A nanobody against the intraflagellar transport protein 81 homolog of Strongyloidea

The surface covered by the nanobody was a patch of helices and adjoining loops, where basic side chains lay among hydrophobic ones. It belonged to the intraflagellar transport protein 81 homolog of Strongyloidea, represented here by what may be a single domain. All structures and binding changes described below were computational predictions, not experimental observations.

The target sequence was: MSLDSLNFIIQNLNSPPFNCNTSLIAFDLWSPTTLLQQLSDVISWITQTDNVDVTKETPDETALRLLYYLKILKFNPPTDIDDLEEWRSGLVEGAKRSVYPVLFYIFSNVEILKQRAYLAKYLVKVVPFCF

The starting nanobody, numbered sequentially rather than by an antibody scheme, was: QVQLVESGGGLVQAGGSLRLSCAASRSISRFWLMGWYRQAPGKQRELVADIFSDGSTIYADSVKGRFTIARDNAKNTAYLQMNSLKPEDTAVYYCNADEPSSLFGDLWGQGTQVTVSS

In silico complex, binder last:
């Protein structure tokens, strides 16, 4: 991820409602759990849902919840099966390689994604346990 | 299972119009969201327009006022009317559809080329 893209993410995380007051150096040192929690909070914000404490979920619960919303937001994961599996693993672990592209996508598309998420609340009745 | 087939692409002069069609092999009433995306060479795929099952629409800022998305459930087809075309609209245009009962995989068409000459 380019330095400009990373600065863009940080600028947005330092803005309301997140107000993280972070820097390139500090952000680089965030633990995987802290980064995953921040992604979860950004997703809750754009979808207008309550924040969820990721430390009180199993990894499978976190994965299902985040993947559901990323589908609603139309985030395009890697299409190659090996890259997709690595991407999914990194997402659950809170890895930068998986989390940073999602944050960049959301912050780049805020107004469109707010509209999609708003309409999804009334038009989509997905049962998450029908696998 | 459901297939999406785009048509209506081609070469057009700037200021001209094209109408893209996306025909579905089965009923589109199941899709909460259909949309058009485009990808120019060396660029990432971008949203052009969304249409929801209730008729609501979303447009990218670059196409507002020039493009109109519509869906016709009776014909199982979504349309993109493209007016006042510009060279920067040159791209492969993809139809996309999503149904509420599935958490896996959007449906995508094969793409249709739109080329706008100056």
């Amino acid at each position: 991820m380019s330095l400009d893209s990373l600065n863009f993410i940080i600028q947005n995380l330092n803005s309301p409602p997140f107000n993280c007051n972070t820097s390139l150096i500090a952000f680089d040192l965030w633990s995987p759990t802290t980064l995953l929690q921040q992604l979860s909070d950004v997703i809750s914000w754009i979808t207008q849902t309550d924040n969820v404490d990721v430390t009180k979920e199993t990894p499978d619960e976190t994965a299902l919840r985040l993947l559901y919303y990323l589908k609603i937001l139309k985030f395009n994961p890697p299409t190659d099966i090996d890259d997709l599996e690595e991407w999914r693993s990194g997402l659950v672990e809170g890895a930068k390689r998986s989390v940073y592209p999602v944050l960049f996508y959301i912050f780049s598309n805020v107004e469109i994604l707010k509209q999609r998420a708003y309409l999804a609340k009334y038009l989509v009745k997905v049962v998450p346990f029908c696998f | 299972q459901v297939q999406l087939v785009e048509s209506g692409g081609g070469l057009v002069q700037a200021g001209g119009s094209l109408r893209l069609s996306c025909a579905a092999s089965r009923s589109i009433s199941r899709f909460w969201l259909m949309g058009w995306y485009r990808q120019a060479p060396g660029k990432q795929r971008e949203l052009v327009a969304d249409i929801f099952s209730d008729g609501s629409t979303i447009y990218a800022d670059s196409v507002k006022g020039r493009f109109t998305i519509a869906r016709d459930n009776a014909k199982n087809t979504a349309y993109l009317q493209m007016n006042s075309l510009k060279p920067e609209d040159t791209a492969v245009y993809y139809c996309n559809a999503d149904e509420p009962s599935s958490l896996f995989g959007d449906l995508w068409g094969q793409g249709t080329q739109v080329t706008v000459s100056s």

In the starting model, the binder's W32 and F52 rested against a target helix, both reaching L123. Binder D50 formed a salt bridge with target R116, while D98 and D106 in CDR3 paired with the target's lysines, K71 and, for D106, K74. Each variant was compared with the baseline, the best design up to that point. All mutations were in the binder.

The first variant combined P100K, S102N and L103Q in CDR3 and ranked higher, becoming the baseline. P100 had lain against target V124, whereas K100 formed a backbone-to-backbone hydrogen bond with target K125. The other mutations gave up a backbone hydrogen bond to target K71 and packing on target Y68. Proline lacks an amide hydrogen and restricts the chain, so its removal may have helped the loop pair with the target's backbone.

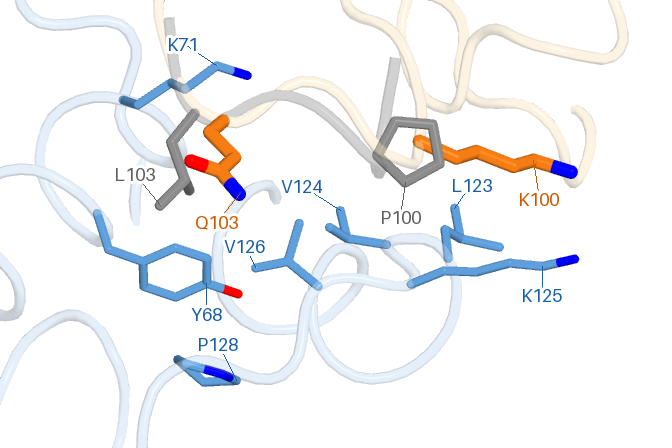
P100K and L103Q near target Y68, K71, V124 and K125, with old side chains in gray, new ones in orange and target residues in blue. Dashes in these pictures mark polar contacts in a single prediction; the discussion ignores those that don't recur across predictions.

K100L with G105E was predicted to diminish binding sharply. K100 had bonded to the backbone of target K125, and G105 had only grazed target K71. The variant could not be placed reliably on the target, leaving it unclear which change disturbed CDR3.

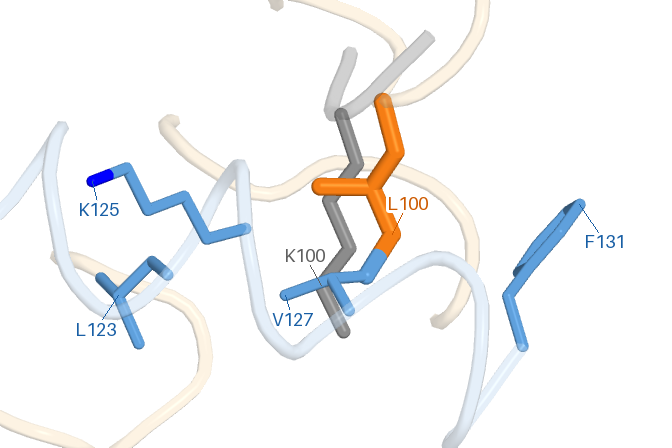
K100L beside target L123, K125, V127 and F131.

Predicted affinity increased with D50E and D54N in CDR2 and G105A in CDR3, and all were carried forward. E50 kept the salt bridge with target R116, N54 still lay against target L123, and A105 remained at the edge of target K71. Framework Y37 lost its hydrogen bond to R116. The contacts did not explain the gain, although a neutral amide may suit a neighboring leucine better than a carboxylate does.

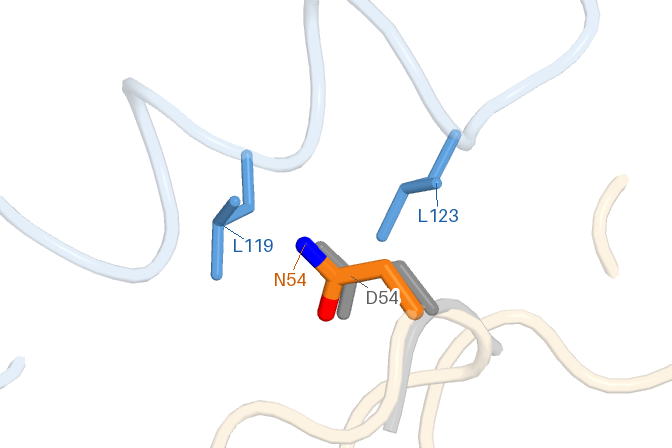
D54N beside target L119 and L123.

A variant carrying S53A and K100Y ranked far lower. Position 53 in CDR2 stayed marginal to target L123, but Y100 traded the backbone bond with target K125 for packing on V124. Binder D98 also lost a salt bridge it had by then formed with target K74, and Q103 left target V127, suggesting that the loop had shifted unfavorably.

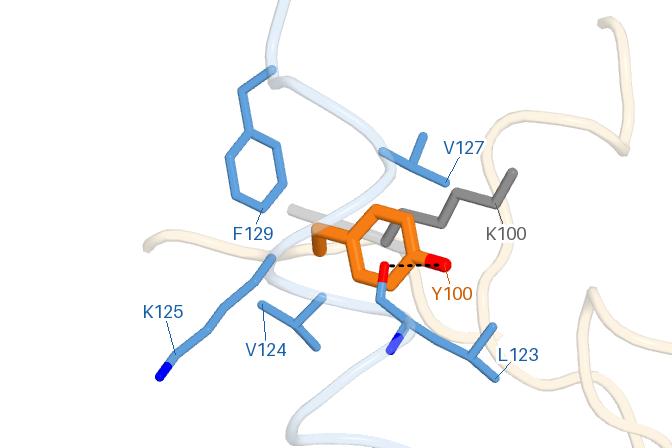
K100Y among target L123, V124, K125 and V127.

S53I, D98S and Q103R together underperformed in silico. I53 gained packing against target L123, but S98 replaced salt bridges to target K71 and K74 with a hydrogen bond to K74, and R103 found no stable partner where Q103 had touched target V127. Removing an acid and adding a base plausibly made CDR3 a poorer match for this lysine-rich surface.

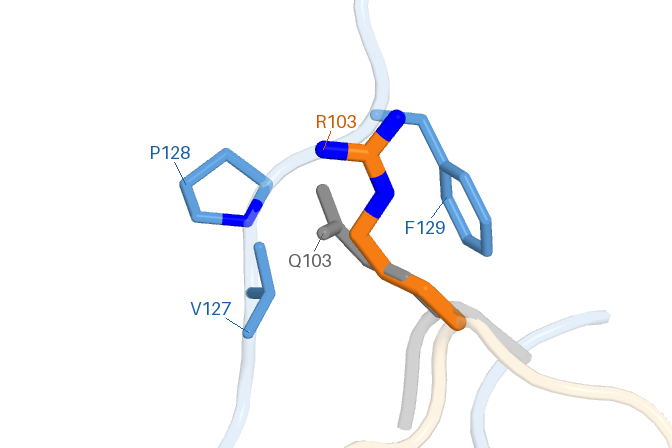
Q103R near target V127, P128 and F129.

The combination of W32I, N96R and D98Q was expected to be a much weaker binder, and it yielded no dependable model of the complex. In the baseline, W32 of CDR1 covered target A120, L123 and V124, N96 hydrogen-bonded to target K74, and D98 paired with K71 and K74. The smaller hydrophobic side chain, the arginine placed near a lysine and the lost acid could each have contributed.

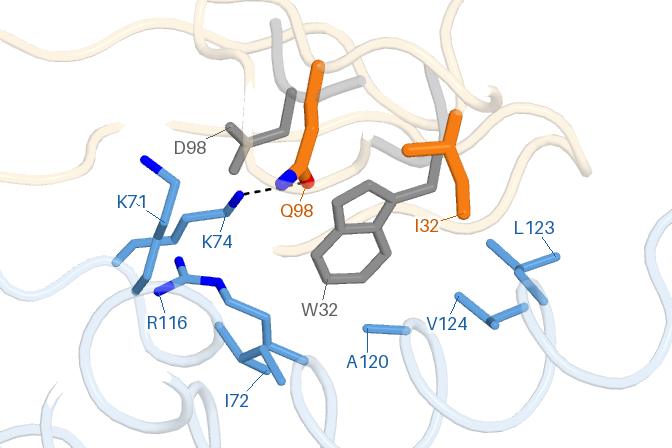
W32I and D98Q with target K71, K74, A120, L123 and V124.

L33I in CDR1 and I58S in CDR2 were predicted to boost binding, and the pair entered the baseline. I33 packed against target R116, as L33 had in the preceding baseline. S58 exchanged packing on target I112 and Q115 for a hydrogen bond to Q115. Binder Y37 regained its hydrogen bond to R116, E50 added packing on that arginine, and F52 extended to Q115. A smaller, polar residue at 58 may have let CDR2 settle against the helix, though its effect was not separated from that of L33I.

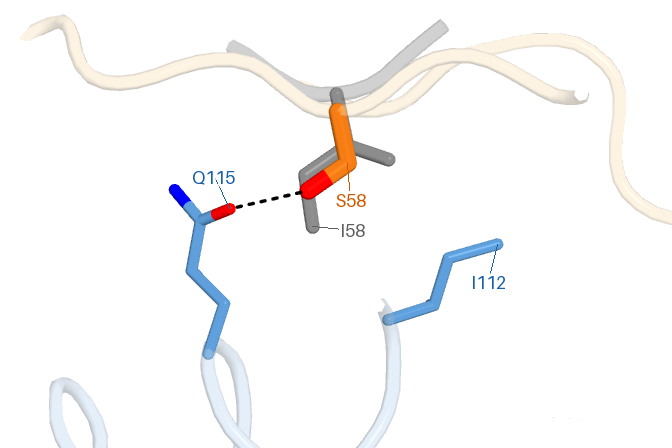
I58S beside target I112 and Q115.

With K100E, N102K and Q103Y, predicted affinity decreased. E100 packed against target K125 and formed a salt bridge with it, replacing the backbone bond. K102 lost the hydrogen bonds that N102 now made to the backbone of target K125 and V127, and Y103 merely brushed target K71 where Q103 had no lasting contact. The new charge pair apparently did not make up for the lost backbone pairing.

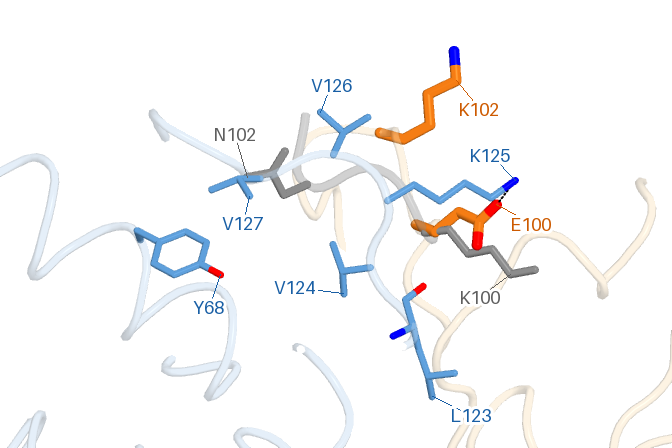
K100E and N102K near target Y68, V124, K125 and V127.

F52T, S56N and N96T produced a variant that ranked far lower and had no trustworthy binding pose. F52 had spanned target Q115, R116, L119 and L123, an area that threonine could hardly cover. S56 in CDR2 had been peripheral, but N96 had bonded to target K74, so the loss could not be assigned to the ring alone.

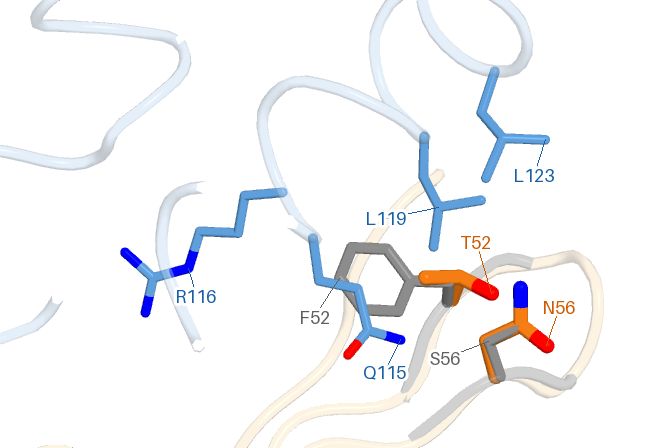
F52T and S56N near target Q115, R116, L119 and L123, with the variant laid onto the earlier design's pose.

W32I, this time with Y59M and N102Y, underperformed badly in silico, and its placement was uncertain. Y59 in CDR2 had scarcely reached target I112. The likelier causes were therefore the removal of the broad indole from target A120, L123 and V124, or of the asparagine that bonded to the target's backbone at K125 and V127.

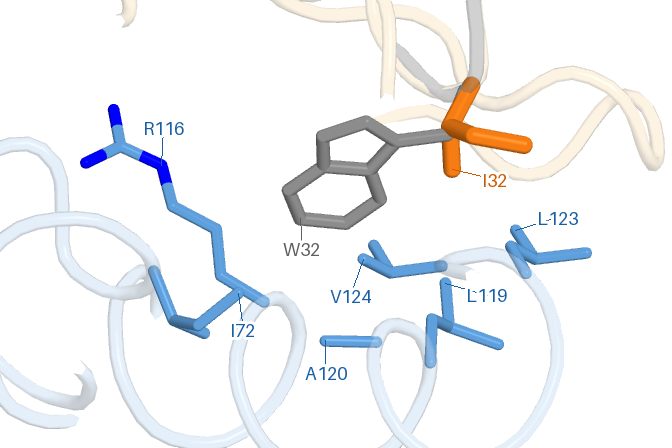
W32I near target A120, L123 and V124, with the variant laid onto the earlier design's pose.

S101G and D106Q in CDR3 were predicted to diminish binding greatly, leaving no reliable pose. S101 had only skimmed target K125, whereas D106 had formed a salt bridge with target K74. Glutamine can hydrogen-bond to lysine but cannot balance its charge, and glycine may also have loosened the loop.

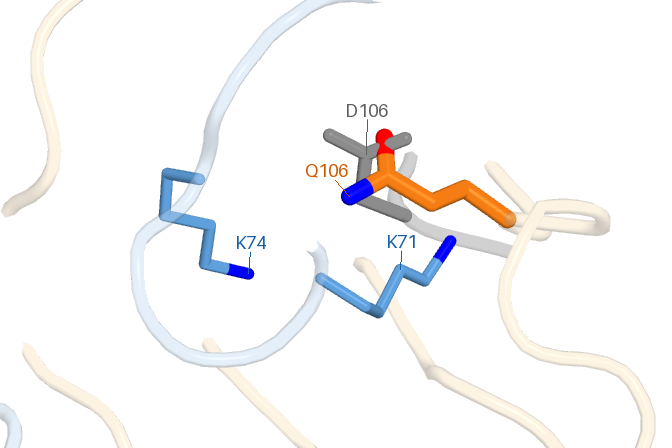
D106Q beside target K71 and K74.

K100P, N102S and Q103L, which restored the starting residues at these positions, ranked far lower. The backbone bonds from K100 and N102 to the target's K125–V127 segment had no assured counterpart, because the complex could not be modelled with confidence. The result supported the earlier CDR3 changes as a group, without singling one out.

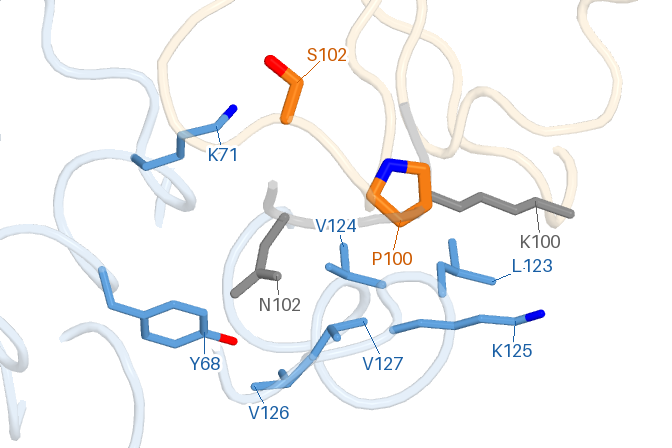
N102S and K100P near target V124, K125 and V127, with the variant laid onto the earlier design's pose.

Pairing Q103Y with D106Q gave what was expected to be a far weaker binder, again without a dependable pose. Q103 had no stable contact to lose, whereas D106 had paired with target K74. Both variants containing D106Q had now fallen steeply, which pointed toward that salt bridge, although the mutation was never tested alone.

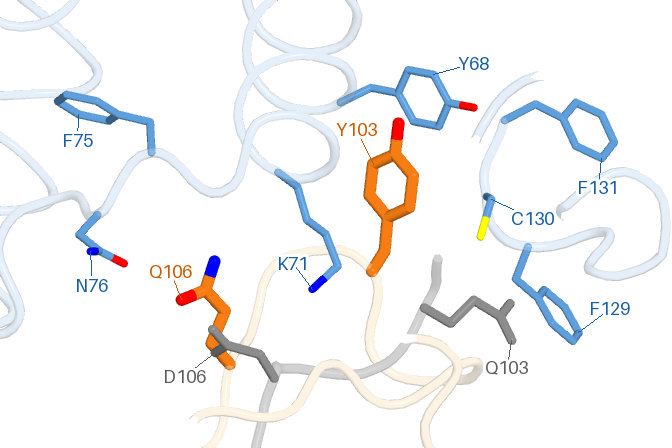
Q103Y and D106Q near target Y68, K71, F75 and F129.

Predicted affinity decreased steeply with F52G, S53G and K100H, and no convincing complex emerged. Glycine removed the ring that had covered the target helix from Q115 to L123, and adjacent glycines probably made CDR2 more flexible. Whether H100 could preserve the backbone bond with target K125 remained unknown.

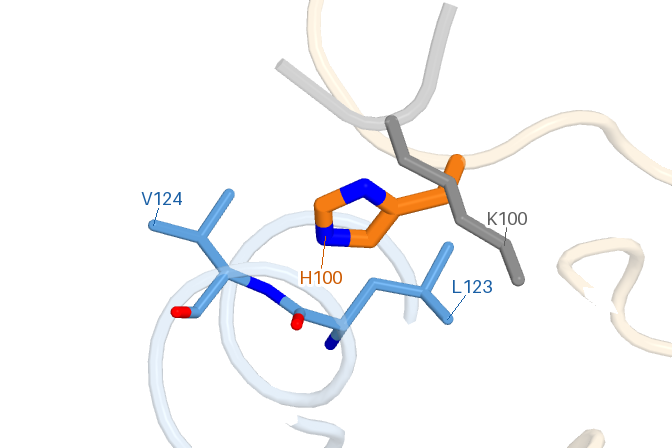
K100H beside target L123 and V124.

The variant with S101G and N102K ranked lower. G101, previously a marginal serine, took over the backbone bond to target K125 from K100, while K102 lost the bonds of N102 to K125 and V127. The loop appeared to have slipped along the target strand. Because S101G was compatible with a defined pose here, D106Q became the likelier cause of the earlier steep fall.

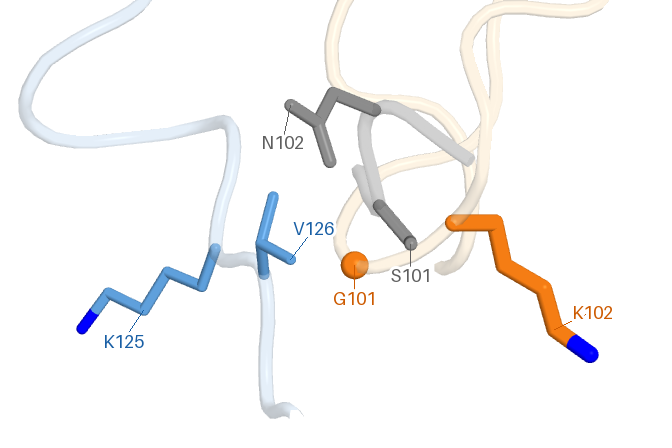
N102K and S101G near target K125 and V126, with the old binder laid onto the new pose.

F52Y, T57S and N96T underperformed in silico. Y52 retained the packing of phenylalanine and added a hydrogen bond to the backbone of target R116, which binder W32 now also touched. However, S57 in CDR2 lost a backbone hydrogen bond to target Q115, T96 no longer held target K74, and R116 lost the Y37 hydrogen bond and E50 packing. The milder decline than with F52T, also accompanied by N96T, suggested that an aromatic ring mattered.

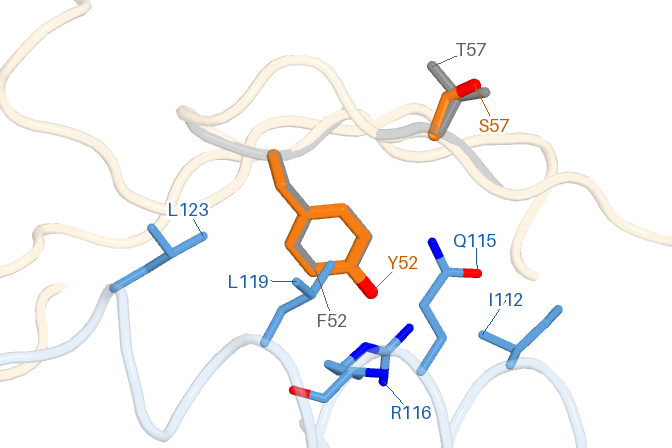
F52Y and T57S among target I112, Q115, R116, L119 and L123.

F52V, Y59A and F104W were predicted to diminish binding severely, and the pose was unresolved. Valine, though hydrophobic, was probably too small to replace F52 across the target helix. Y59 had been marginal to target I112, but F104 in CDR3 had made a backbone hydrogen bond to target K71, which the bulkier tryptophan may have disturbed.

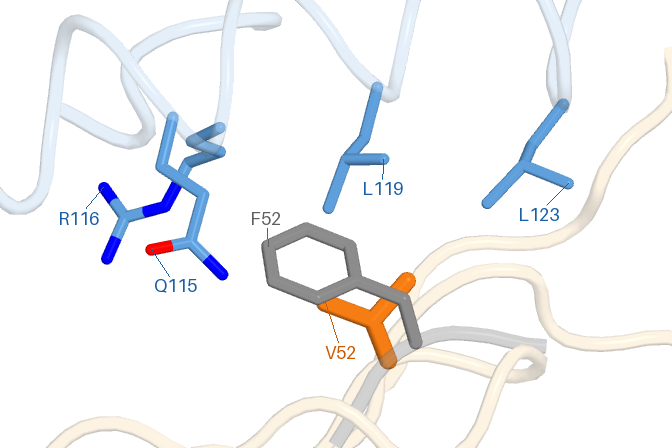
F52V beside target Q115, R116, L119 and L123.

The best design overall carried L33I, D50E, D54N, I58S, P100K, S102N, L103Q and G105A. It ranked far higher than the starting nanobody, and its interface was predicted with confidence.

Its sequence was: QVQLVESGGGLVQAGGSLRLSCAASRSISRFWIMGWYRQAPGKQRELVAEIFSNGSTSYADSVKGRFTIARDNAKNTAYLQMNSLKPEDTAVYYCNADEKSNQFADLWGQGTQVTVSS

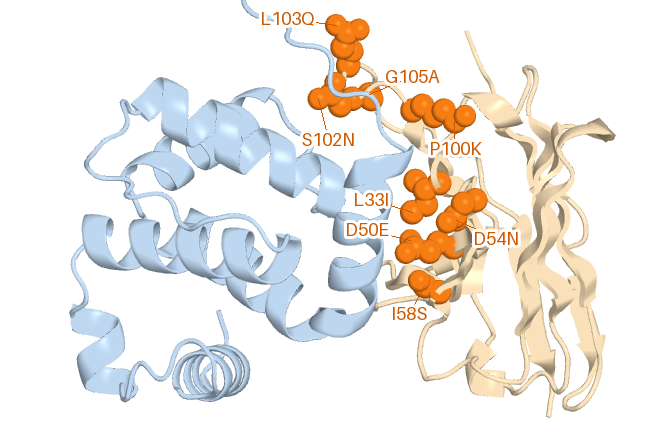
The final complex, with the target in pale blue, the binder in pale orange and side chains that differ from the start as orange spheres.

Although no mutation was tested alone, the predictions favored a consistent arrangement. On the target helix, they favored large aromatic binder residues, W32 over A120, L123 and V124 and F52 from Q115 to L123. Target R116 was best met by an acid at binder position 50, supported by I33 and Y37, and target Q115 by hydrogen bonds from T57 and a small polar residue at 58. Target K71 and K74 called for the acids D98 and D106, with N96 also bonding to K74. Along the target's K125–V127 loop, the predictions favored backbone pairing by K100 and N102. They argued against shrinking either aromatic residue, neutralizing the CDR3 acids, or trading those backbone bonds for new side-chain contacts.